# Fitting an antibody to a loop and helix of proteic killer suppression protein

An exposed loop beside a short helix poses a mixed chemical problem. Its nonpolar side chains offer surface to bury, but the neighbouring hydroxyls, backbone groups and carboxylates need polar partners if they are to give up water. Such was the site on the target, proteic killer suppression protein from Actinomycetes, and the binder was an antibody Fv.

Target sequence: MDVGYKDNKLEKLCTNQREMQRKRPDIQKKLRLRINALRAAETLGDLVADDPGGAWHDLHGKRAGTWAGELSGNWRLLVEPTPNALSAVDATVVDIEDYH

Starting Fv: VH: QVQLVQSGAEVKKPGASVKVSCKASGYNFTKYDIHWVRQAPGQGLEWMGYIYIKNGITNYHQNFKDRVTMTRDTSISTAYMELSRLRSDDTAVYYCARLMRTGSQPQSFDPWGQGTTVTVSS VL: DIVMSQSPSSLSASVGDRVTITCKSSQSVLYKYKNINFLAWYQQKPGKSPKLLIYWASNRASGVPDRFSGSGSGTDFTLTISSLQPEDFATYYCQQSYRGFTFGQGTKLEIK

Structure prediction before any mutation:
């Protein structure tokens, strides 16, 4: 997929392995896996099928159209595919969120 | 030439089902969605849902989700839409359309099939 | 669903006229991270399937004449035909693809 980032801080964290290890060693391994899966998938539908470890799902209510992938038991990678369709080829990483 | 060719017109009674086919040619069928859109006589366009061809995952509009089934057969590059428990207000032209997706292309419908007229008469 | 409202619902015009059709969405269709409006315009002639005219609010599809232009952002969009031709008498639909897929109710453009 064509992967964008909400801001430069989030891009650096998700794309620079040294930054990832320094700031988020707790989720580094799975964050790398999720970002690599996002980049490798042609579409959102392929991501869901090809990265089962991410348990990718659409959120509910006001957050519908934001998708979450697992980083740990509690932490999630949030992305917005464009459009919110399984054939979407674009996604923006918008947050790393604690589900507590 | 990218083309979607649909099955012929159908006349049905209330309570029956209809299955419309949409044969794709001129592109890699498995890389795209096929969407279904209907148009009642003198009315606008109503989006029904889609199927992602590669893996067969579907997404249906809430108004149709309990009556519509979308499938595909990748060996013959054909998508299907089946609508059950037909009512007279299901009388419409049914279109298939490809959702375009390339690095530079919008998420827009191109091409459309020629349409399939379904008439539900009591 | 994002509701798409077109205005007017019908319009009479003469060949050579400038025509403007508006489309309003109930929610923004602007993808702010790429500054892309997920709004398309389609032309439909009687007995024919829709044809893509405009994508991303303002980009002409391949083979669409220069007299067709789109503008707007967020919730308010306009299709303009700068000099109406005989082949332009049709029904026009806007469509959003930002959150799901919904069409405007259509604008029928008729010869005066």
């Amino acid at each position: 997929m064509d992967v964008g980032y909400k801001d430069n801080k989030l891009e650096k964290l998700c794309t620079n392995q040294r930054e990832m290890q320094r700031k988020r060693p707790d989720i580094q391994k799975k964050l790398r896996l999720r970002i690599n899966a996002l980049r490798a998938a042609e579409t959102l539908g392929d991501l869901v099928a090809d990265d089962p470890g991410g348990a990718w799902h659409d959120l509910h209510g006001k957050r519908a159209g934001t998708w979450a992938g697992e980083l740990s038991g509690n932490w999630r990678l949030l992305v917005e595919p464009t459009p919110n369709a399984l054939s979407a080829v674009d996604a923006t990483v918008v947050d790393i969120e604690d589900y507590h | 030439q990218v083309q979607l060719v649909q099955s012929g017109a159908e006349v049905k009674k209330p309570g029956a089902s209809v299955k419309v086919s949409c044969k794709a040619s001129g592109y890699n069928f498995t890389k795209y969605d096929i969407h279904w859109v209907r148009q009642a006589p003198g009315q606008g366009l109503e989006w029904m849902g889609y199927i992602y061809i590669k893996n067969g995952i579907t997404n249906y509009h809430q108004n149709f989700k309990d009556r519509v089934t979308m499938t595909r057969d990748t060996s013959i590059s054909t998508a299907y839409m089946e609508l059950s428990r037909l009512r007279s207000d299901d009388t419409a032209v049914y279109y298939c359309a490809r959702l375009m997706r390339t690095g530079s292309q919008p998420q827009s419908f191109d091409p459309w099939g020629q349409g399939t007229t379904v008439t539900v008469s009591s | 669903d994002i509701v798409m409202s077109q205005s007017p619902s019908s319009l009479s015009a003469s060949v050579g006229d400038r025509v403007t059709i508006t489309c309003k969405s109930s929610q923004s269709v602007l993808y702010k991270y790429k500054n892309i409006n997920f709004l398309a315009w389609y032309q439909q002639k009687p007995g024919k399937s829709p044809k893509l005219l405009i994508y991303w609010a303002s980009n002409r599809a391949s083979g669409v004449p220069d007299r067709f232009s789109g503008s707007g952002s967020g919730t308010d969009f306009t299709l303009t035909i700068s000099s109406l031709q005989p082949e332009d008498f049709a029904t026009y639909y806007c469509q959003q693809s930002y959150r799901g897929f919904t069409f405007g109710q259509g604008t029928k453009l008729e010869i005066k």

All structures and binding outcomes described here were computed, and only experiments could confirm them. Binder residues carry HC for the heavy chain or LC for the light chain, while residues without a prefix belong to the target. Numbering runs sequentially along each chain and follows no antibody scheme.

## CDR-H2 and CDR-L1

The first step, HC I57W/LC Y33T, ranked lower than the starting design. HC I57 in CDR-H2 had rested against target L86, and the ring of LC Y33 in CDR-L1 against K6 and T92. The variant could not be placed reliably, so its contacts were unknown. Either the added bulk of tryptophan or the loss of the tyrosine ring may have been responsible, and the starting design remained the current lead.

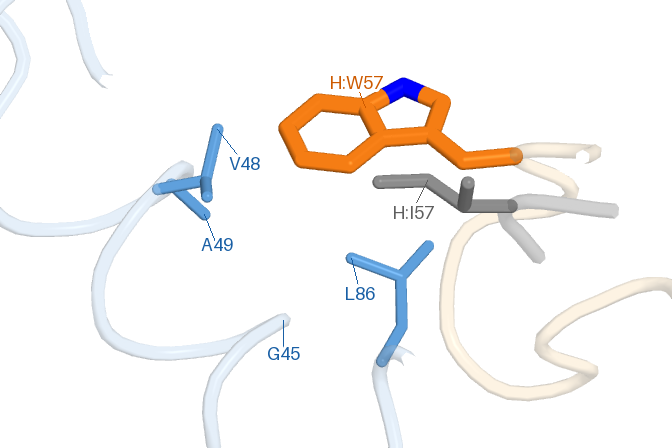
HC I57W near target G45, V48, A49 and L86, with the old side chain in gray, the new one in orange and target residues in blue. Here and below, any dashes link polar atoms that lie close in one sampled model; the discussion ignores those that don't recur across predictions.

With HC Y52H/HC I57F/LC K34Y, the modelled interface deteriorated sharply. HC Y52 had hydrogen-bonded to T43 and D46 while lying against G45, L86 and S87, thus spanning helix and loop. LC K34 had formed salt bridges with D2 and D90. No dependable pose emerged, but histidine has less reach than tyrosine, and tyrosine lacks the charge of lysine. The effect of phenylalanine at HC 57 could not be separated from these changes.

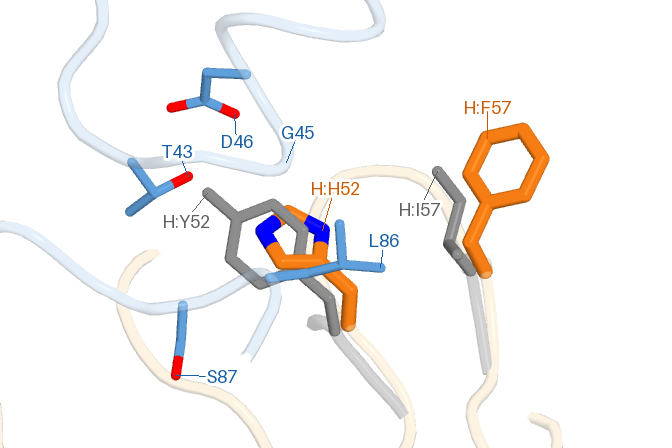
HC Y52H/HC I57F overlaid on the earlier pose, with target T43, G45, D46, L86 and S87.

## Around the target loop from T82 to S87

HC D33T/LC F38Y came out far behind in the prediction. HC D33 in CDR-H1 had made a hydrogen bond to S87, and LC F38 in CDR-L1 had leaned on T82. The variant's binding geometry was uncertain. A carboxylate is a good acceptor for a serine hydroxyl, and neutral threonine may have been a poor replacement, although the step did not isolate it.

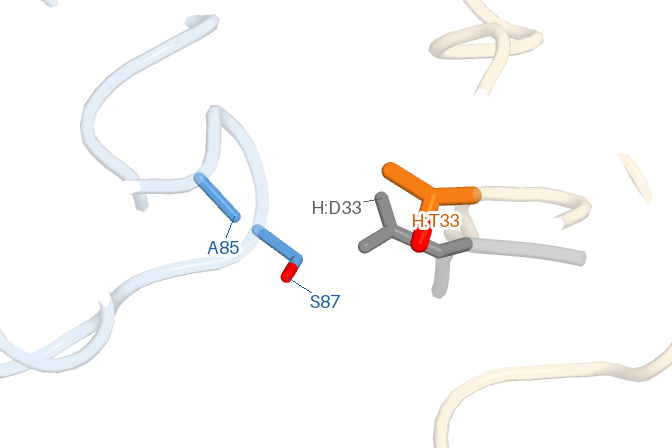
HC D33T beside target A85 and S87.

In CDR-L3, LC Y98L/LC F101I was predicted to diminish binding greatly. LC Y98 had only grazed P83 and N84, as LC F101 had P83 and A85, and the variant found no convincing placement. Such faint contacts did not explain so large a loss. The rings may instead have supported the antibody's own loops.

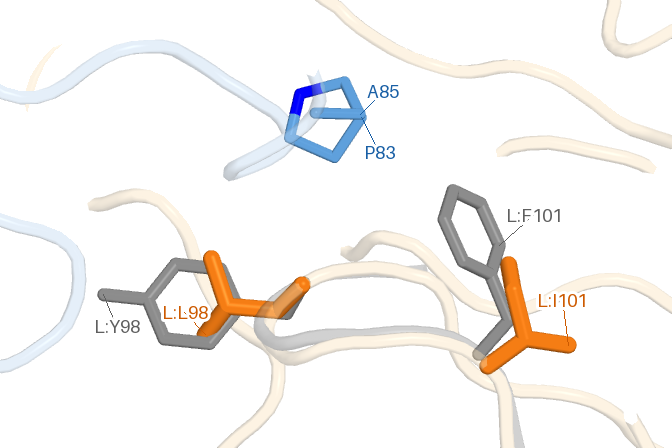
LC Y98L/LC F101I superimposed on the earlier pose, near target P83 and A85.

HC P106L/LC F38Y came out far ahead in the prediction and became the current lead. In CDR-H3, HC P106 had made no lasting contact, whereas leucine reached T82 and P83. HC L99 and HC R101 also closed against P83, and HC Q107 gained a hydrogen bond to the N84 backbone. In exchange, HC Y52 lost its bond to D46, LC Y31 its contact with T82, and LC K34 its salt bridge to D2.

Covering the nonpolar ring of P83 was a plausible source of the gain, perhaps helped by removing proline's restraint on the CDR-H3 backbone. LC Y38 merely brushed T82 and had also appeared in a losing pair, which pointed toward the leucine without proving it. Both substitutions were carried forward.

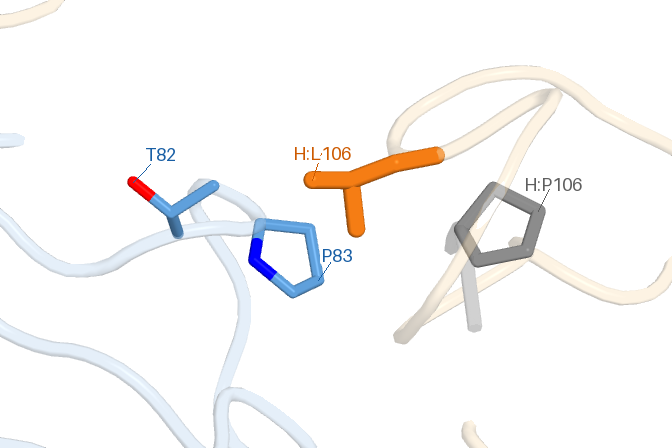
HC P106L with target T82 and P83.

The next step, HC D33I/HC M100K, ranked far lower than this new lead. HC D33 had been hydrogen-bonding to both the side chain and the backbone of S87, which an isoleucine side chain cannot do. HC M100 in CDR-H3 had scarcely met P83, and lysine introduced a charge there. No trustworthy pose resulted. The loss again suggested a need for the aspartate, though the lysine could have contributed.

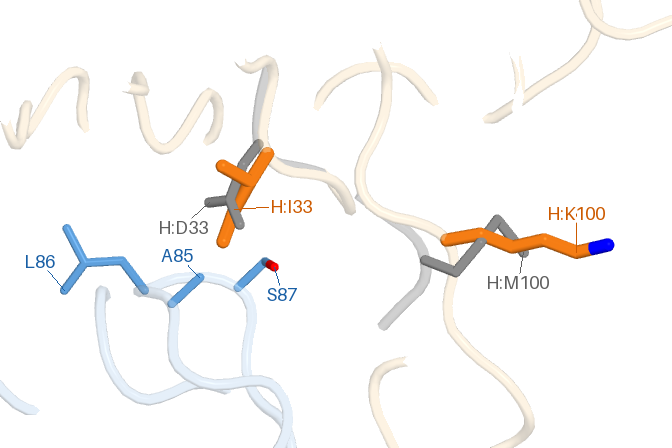
HC D33I/HC M100K placed on the earlier pose, with target A85, L86 and S87.

## CDR-H3, CDR-L3 and neighbouring loops

HC L106I/LC R99K was predicted to diminish binding substantially. LC R99 in CDR-L3 had hydrogen-bonded to T66 and the backbone of R63 and A64, besides pairing with E80. Lysine kept only the salt bridge. The pose shifted, HC I106 touched P83 and A88 but no longer T82, and HC L99 and HC R101 left P83. Even conservative substitutions alter geometry: lysine lacks arginine's broad array of donors, and isoleucine branches closer to the backbone than leucine. Either difference could have mattered.

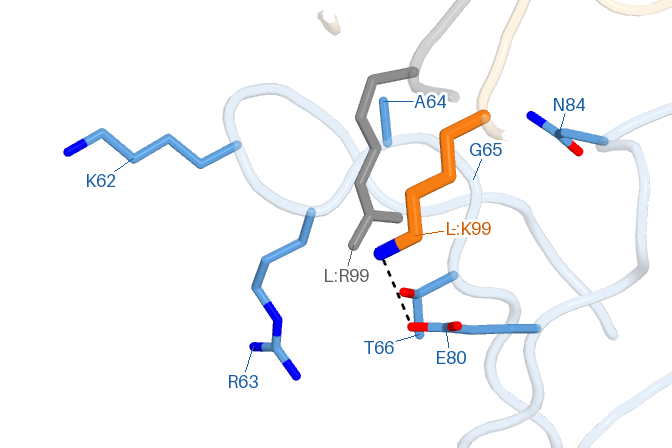
LC R99K among target K62, R63, A64, G65, T66, E80 and N84.

HC Y52R/LC Y38K/LC R99Y fell far behind the current lead in the prediction. It replaced the tyrosine bonded to T43, a ring lightly touching T82, and the arginine paired with E80. With no reliable pose, the cause remained open, but a flexible, charged arginine seemed ill suited to the niche that HC Y52 had filled beside G45 and L86.

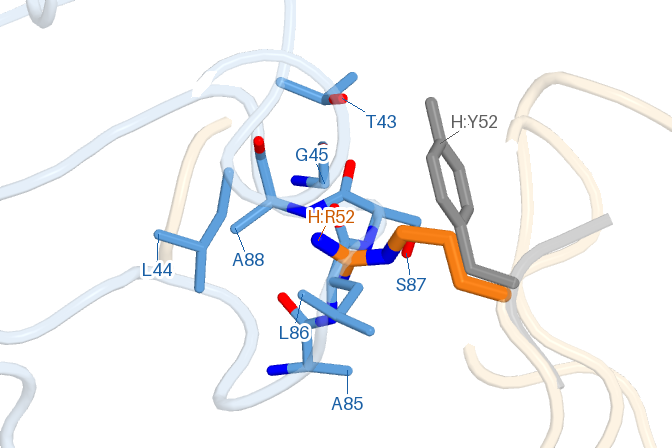
HC Y52R overlaid on the earlier pose, with target residues including T43, G45, L86 and S87.

Within CDR-H3, HC G103R/HC S104R/HC L106F ranked much lower. Neither arginine engaged the target steadily, just as their predecessors had not, and phenylalanine lost the leucine's hold on T82 and P83. As the pose moved, HC K31 gained a salt bridge to E42, but other contacts with P83 and the bond to the N84 backbone disappeared. The larger side chains apparently disturbed the loop's fit without adding contacts of their own.

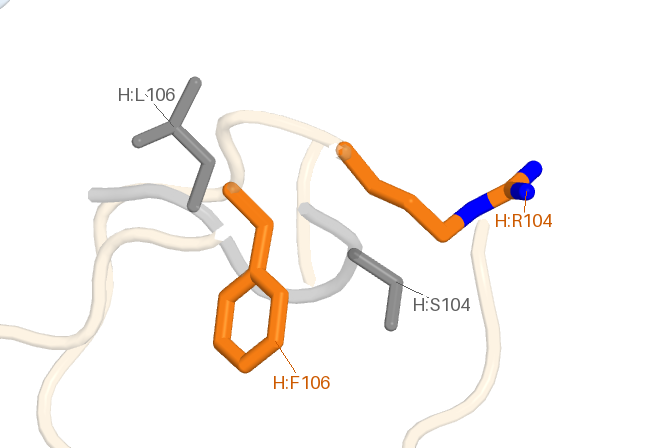
HC L106F/HC S104R, with the old binder laid onto the new pose and no target residue near enough to draw.

## The tip of CDR-L1

The modelled interface deteriorated severely with LC Y33F/LC K34F. LC Y33 had lain against K6, T92 and V94, while LC K34 had paired with D90. The variant could not be positioned with confidence. Removing a hydroxyl and a positive charge probably left this tip a poorer match for a partly acidic surface, consistent with the earlier loss involving LC K34Y.

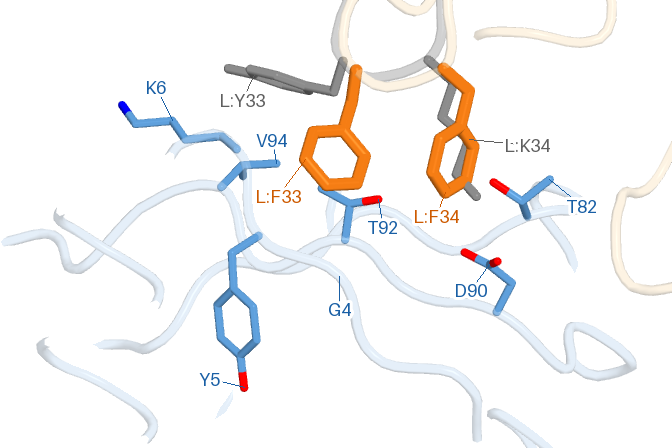
LC Y33F/LC K34F set on the earlier pose, near target residues including K6, D90, T92 and V94.

LC Q27S/LC Y33V came out behind in the prediction. LC Q27 had only skimmed K62, and neither new residue made a persistent contact. The binder shifted, drawing HC L99 and HC R101 away from P83 while gaining some contacts elsewhere. Valine was perhaps too short to cover the surface that tyrosine had reached. The current lead still differed from the start only by HC P106L/LC F38Y.

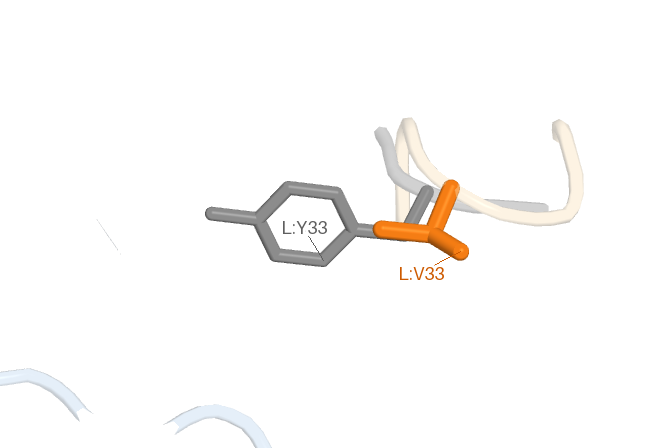
LC Y33V, with the old binder superimposed on the new pose and no target residue within drawing distance.

## The target helix and the adjoining loop

HC I57L/LC S97I ranked higher and was adopted as the current lead. The side chain at HC 57 traded L86 for V48 on the helix. In CDR-L3, a serine that had hardly reached N84 gave way to an isoleucine against P83. Both new contacts matched nonpolar surfaces, so either might have helped. The pose also shifted: HC S104 met V89, HC Q105 bonded to D90, and HC Y52 regained its bond to D46, although HC D33 released the S87 backbone.

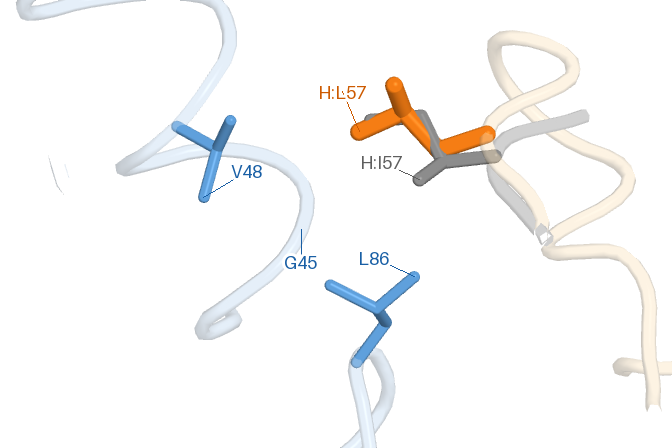
HC I57L beside target G45, V48 and L86.

Against that lead, HC D33R/HC S104R ranked far lower. HC D33 had retained a hydrogen bond to S87, and the small HC S104 had fitted against V89. The variant yielded no credible pose. Long, cationic side chains may have crowded both sites, and at HC 33 the substitution also reversed the charge.

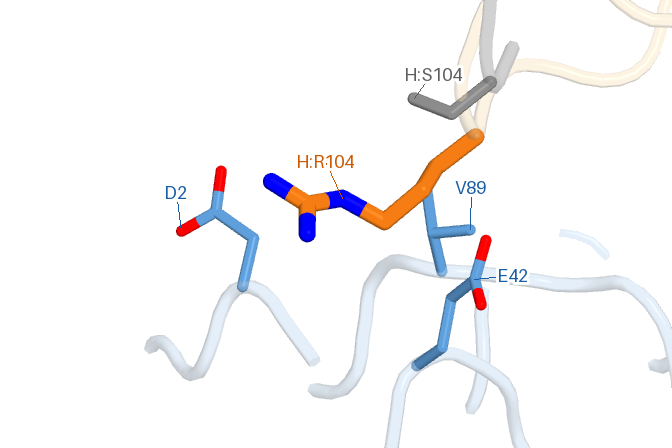
HC S104R overlaid on the earlier pose, with target D2, E42 and V89.

HC N55Y/HC L57M/LC Y31F was predicted to boost binding, and all three substitutions entered the current lead. In CDR-H2, HC N55 had bonded to the G45 backbone. Tyrosine instead lay along D46 and A49 and hydrogen-bonded to D50. HC M57 kept the V48 contact and added G45, while HC K54 lost its close packing with D46. In CDR-L1, LC F31 touched T82 and D90 just as tyrosine had. Broader coverage of the helix was therefore the likeliest explanation, though no substitution was tested alone.

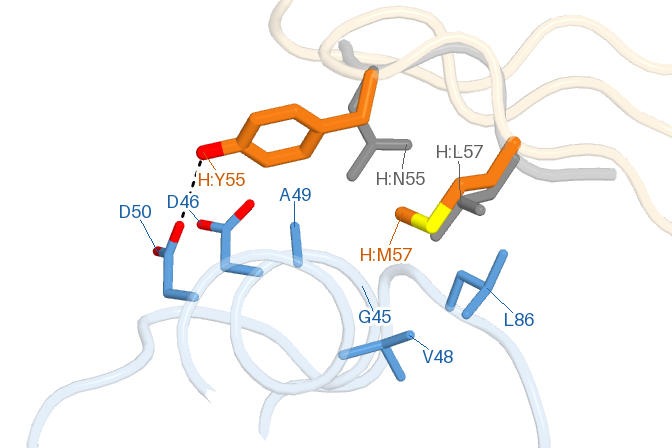
HC N55Y/HC L57M with target G45, D46, V48, A49, D50 and L86.

With HC Y55K/HC Q105S, the modelled interface deteriorated, and the step was discarded. Lysine still lay along D46 and A49 and formed a salt bridge with D50, but serine in CDR-H3 lost the glutamine's hydrogen bond to D90. HC K54 also gained a salt bridge to E42. Exposed ion pairs pay a price for shedding water, and these may not have made up for the missing ring and the lost bond.

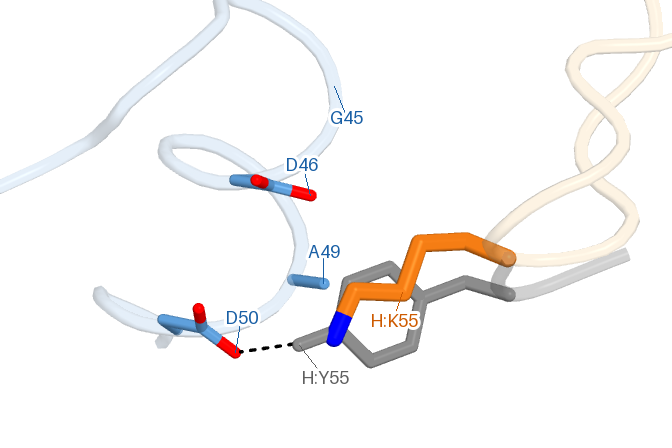
HC Y55K beside target G45, D46, A49 and D50.

## The whole interface

The best design combined HC N55Y/HC I57M/HC P106L with LC Y31F/LC F38Y/LC S97I. It ranked far higher than the start, and its interface was predicted with confidence.

Final Fv: VH: QVQLVQSGAEVKKPGASVKVSCKASGYNFTKYDIHWVRQAPGQGLEWMGYIYIKYGMTNYHQNFKDRVTMTRDTSISTAYMELSRLRSDDTAVYYCARLMRTGSQLQSFDPWGQGTTVTVSS VL: DIVMSQSPSSLSASVGDRVTITCKSSQSVLFKYKNINYLAWYQQKPGKSPKLLIYWASNRASGVPDRFSGSGSGTDFTLTISSLQPEDFATYYCQQIYRGFTFGQGTKLEIK

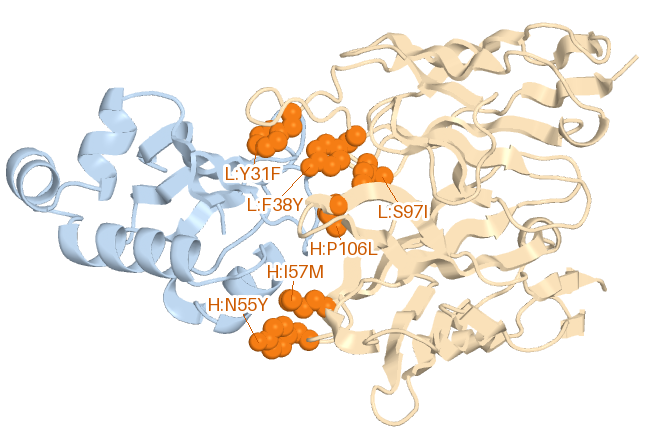
The final complex, with the target in pale blue, the binder in pale orange and side chains that differ from the start as orange spheres.

On the target loop, the predictions favored nonpolar cover around T82 and P83, supplied by aliphatic HC L106 and LC I97 and by the rings of LC F31, LC Y38 and LC Y98. Along the helix, they favored tyrosines at HC 52 and HC 55, which combined surface contact with hydrogen bonds, and a flexible nonpolar residue at HC 57 against V48. Polar partners completed the fit: HC D33 for S87, HC Y50 for the L86 backbone, HC K54 for D46, HC Q105 for D90, and LC K34 for D2 and D90.

The predictions disfavored designs that replaced HC D33 or HC Y52, put aromatic rings at HC 57, HC 106 or LC 34, or introduced arginine at HC 104. Designs that altered LC Y33 or LC R99 also fell behind, although neither residue was among the final interface's main contacts. Because every step combined substitutions, these preferences remained inferences. Overall, the modelled site favored closely fitted nonpolar contact around existing polar anchors over added positive charge.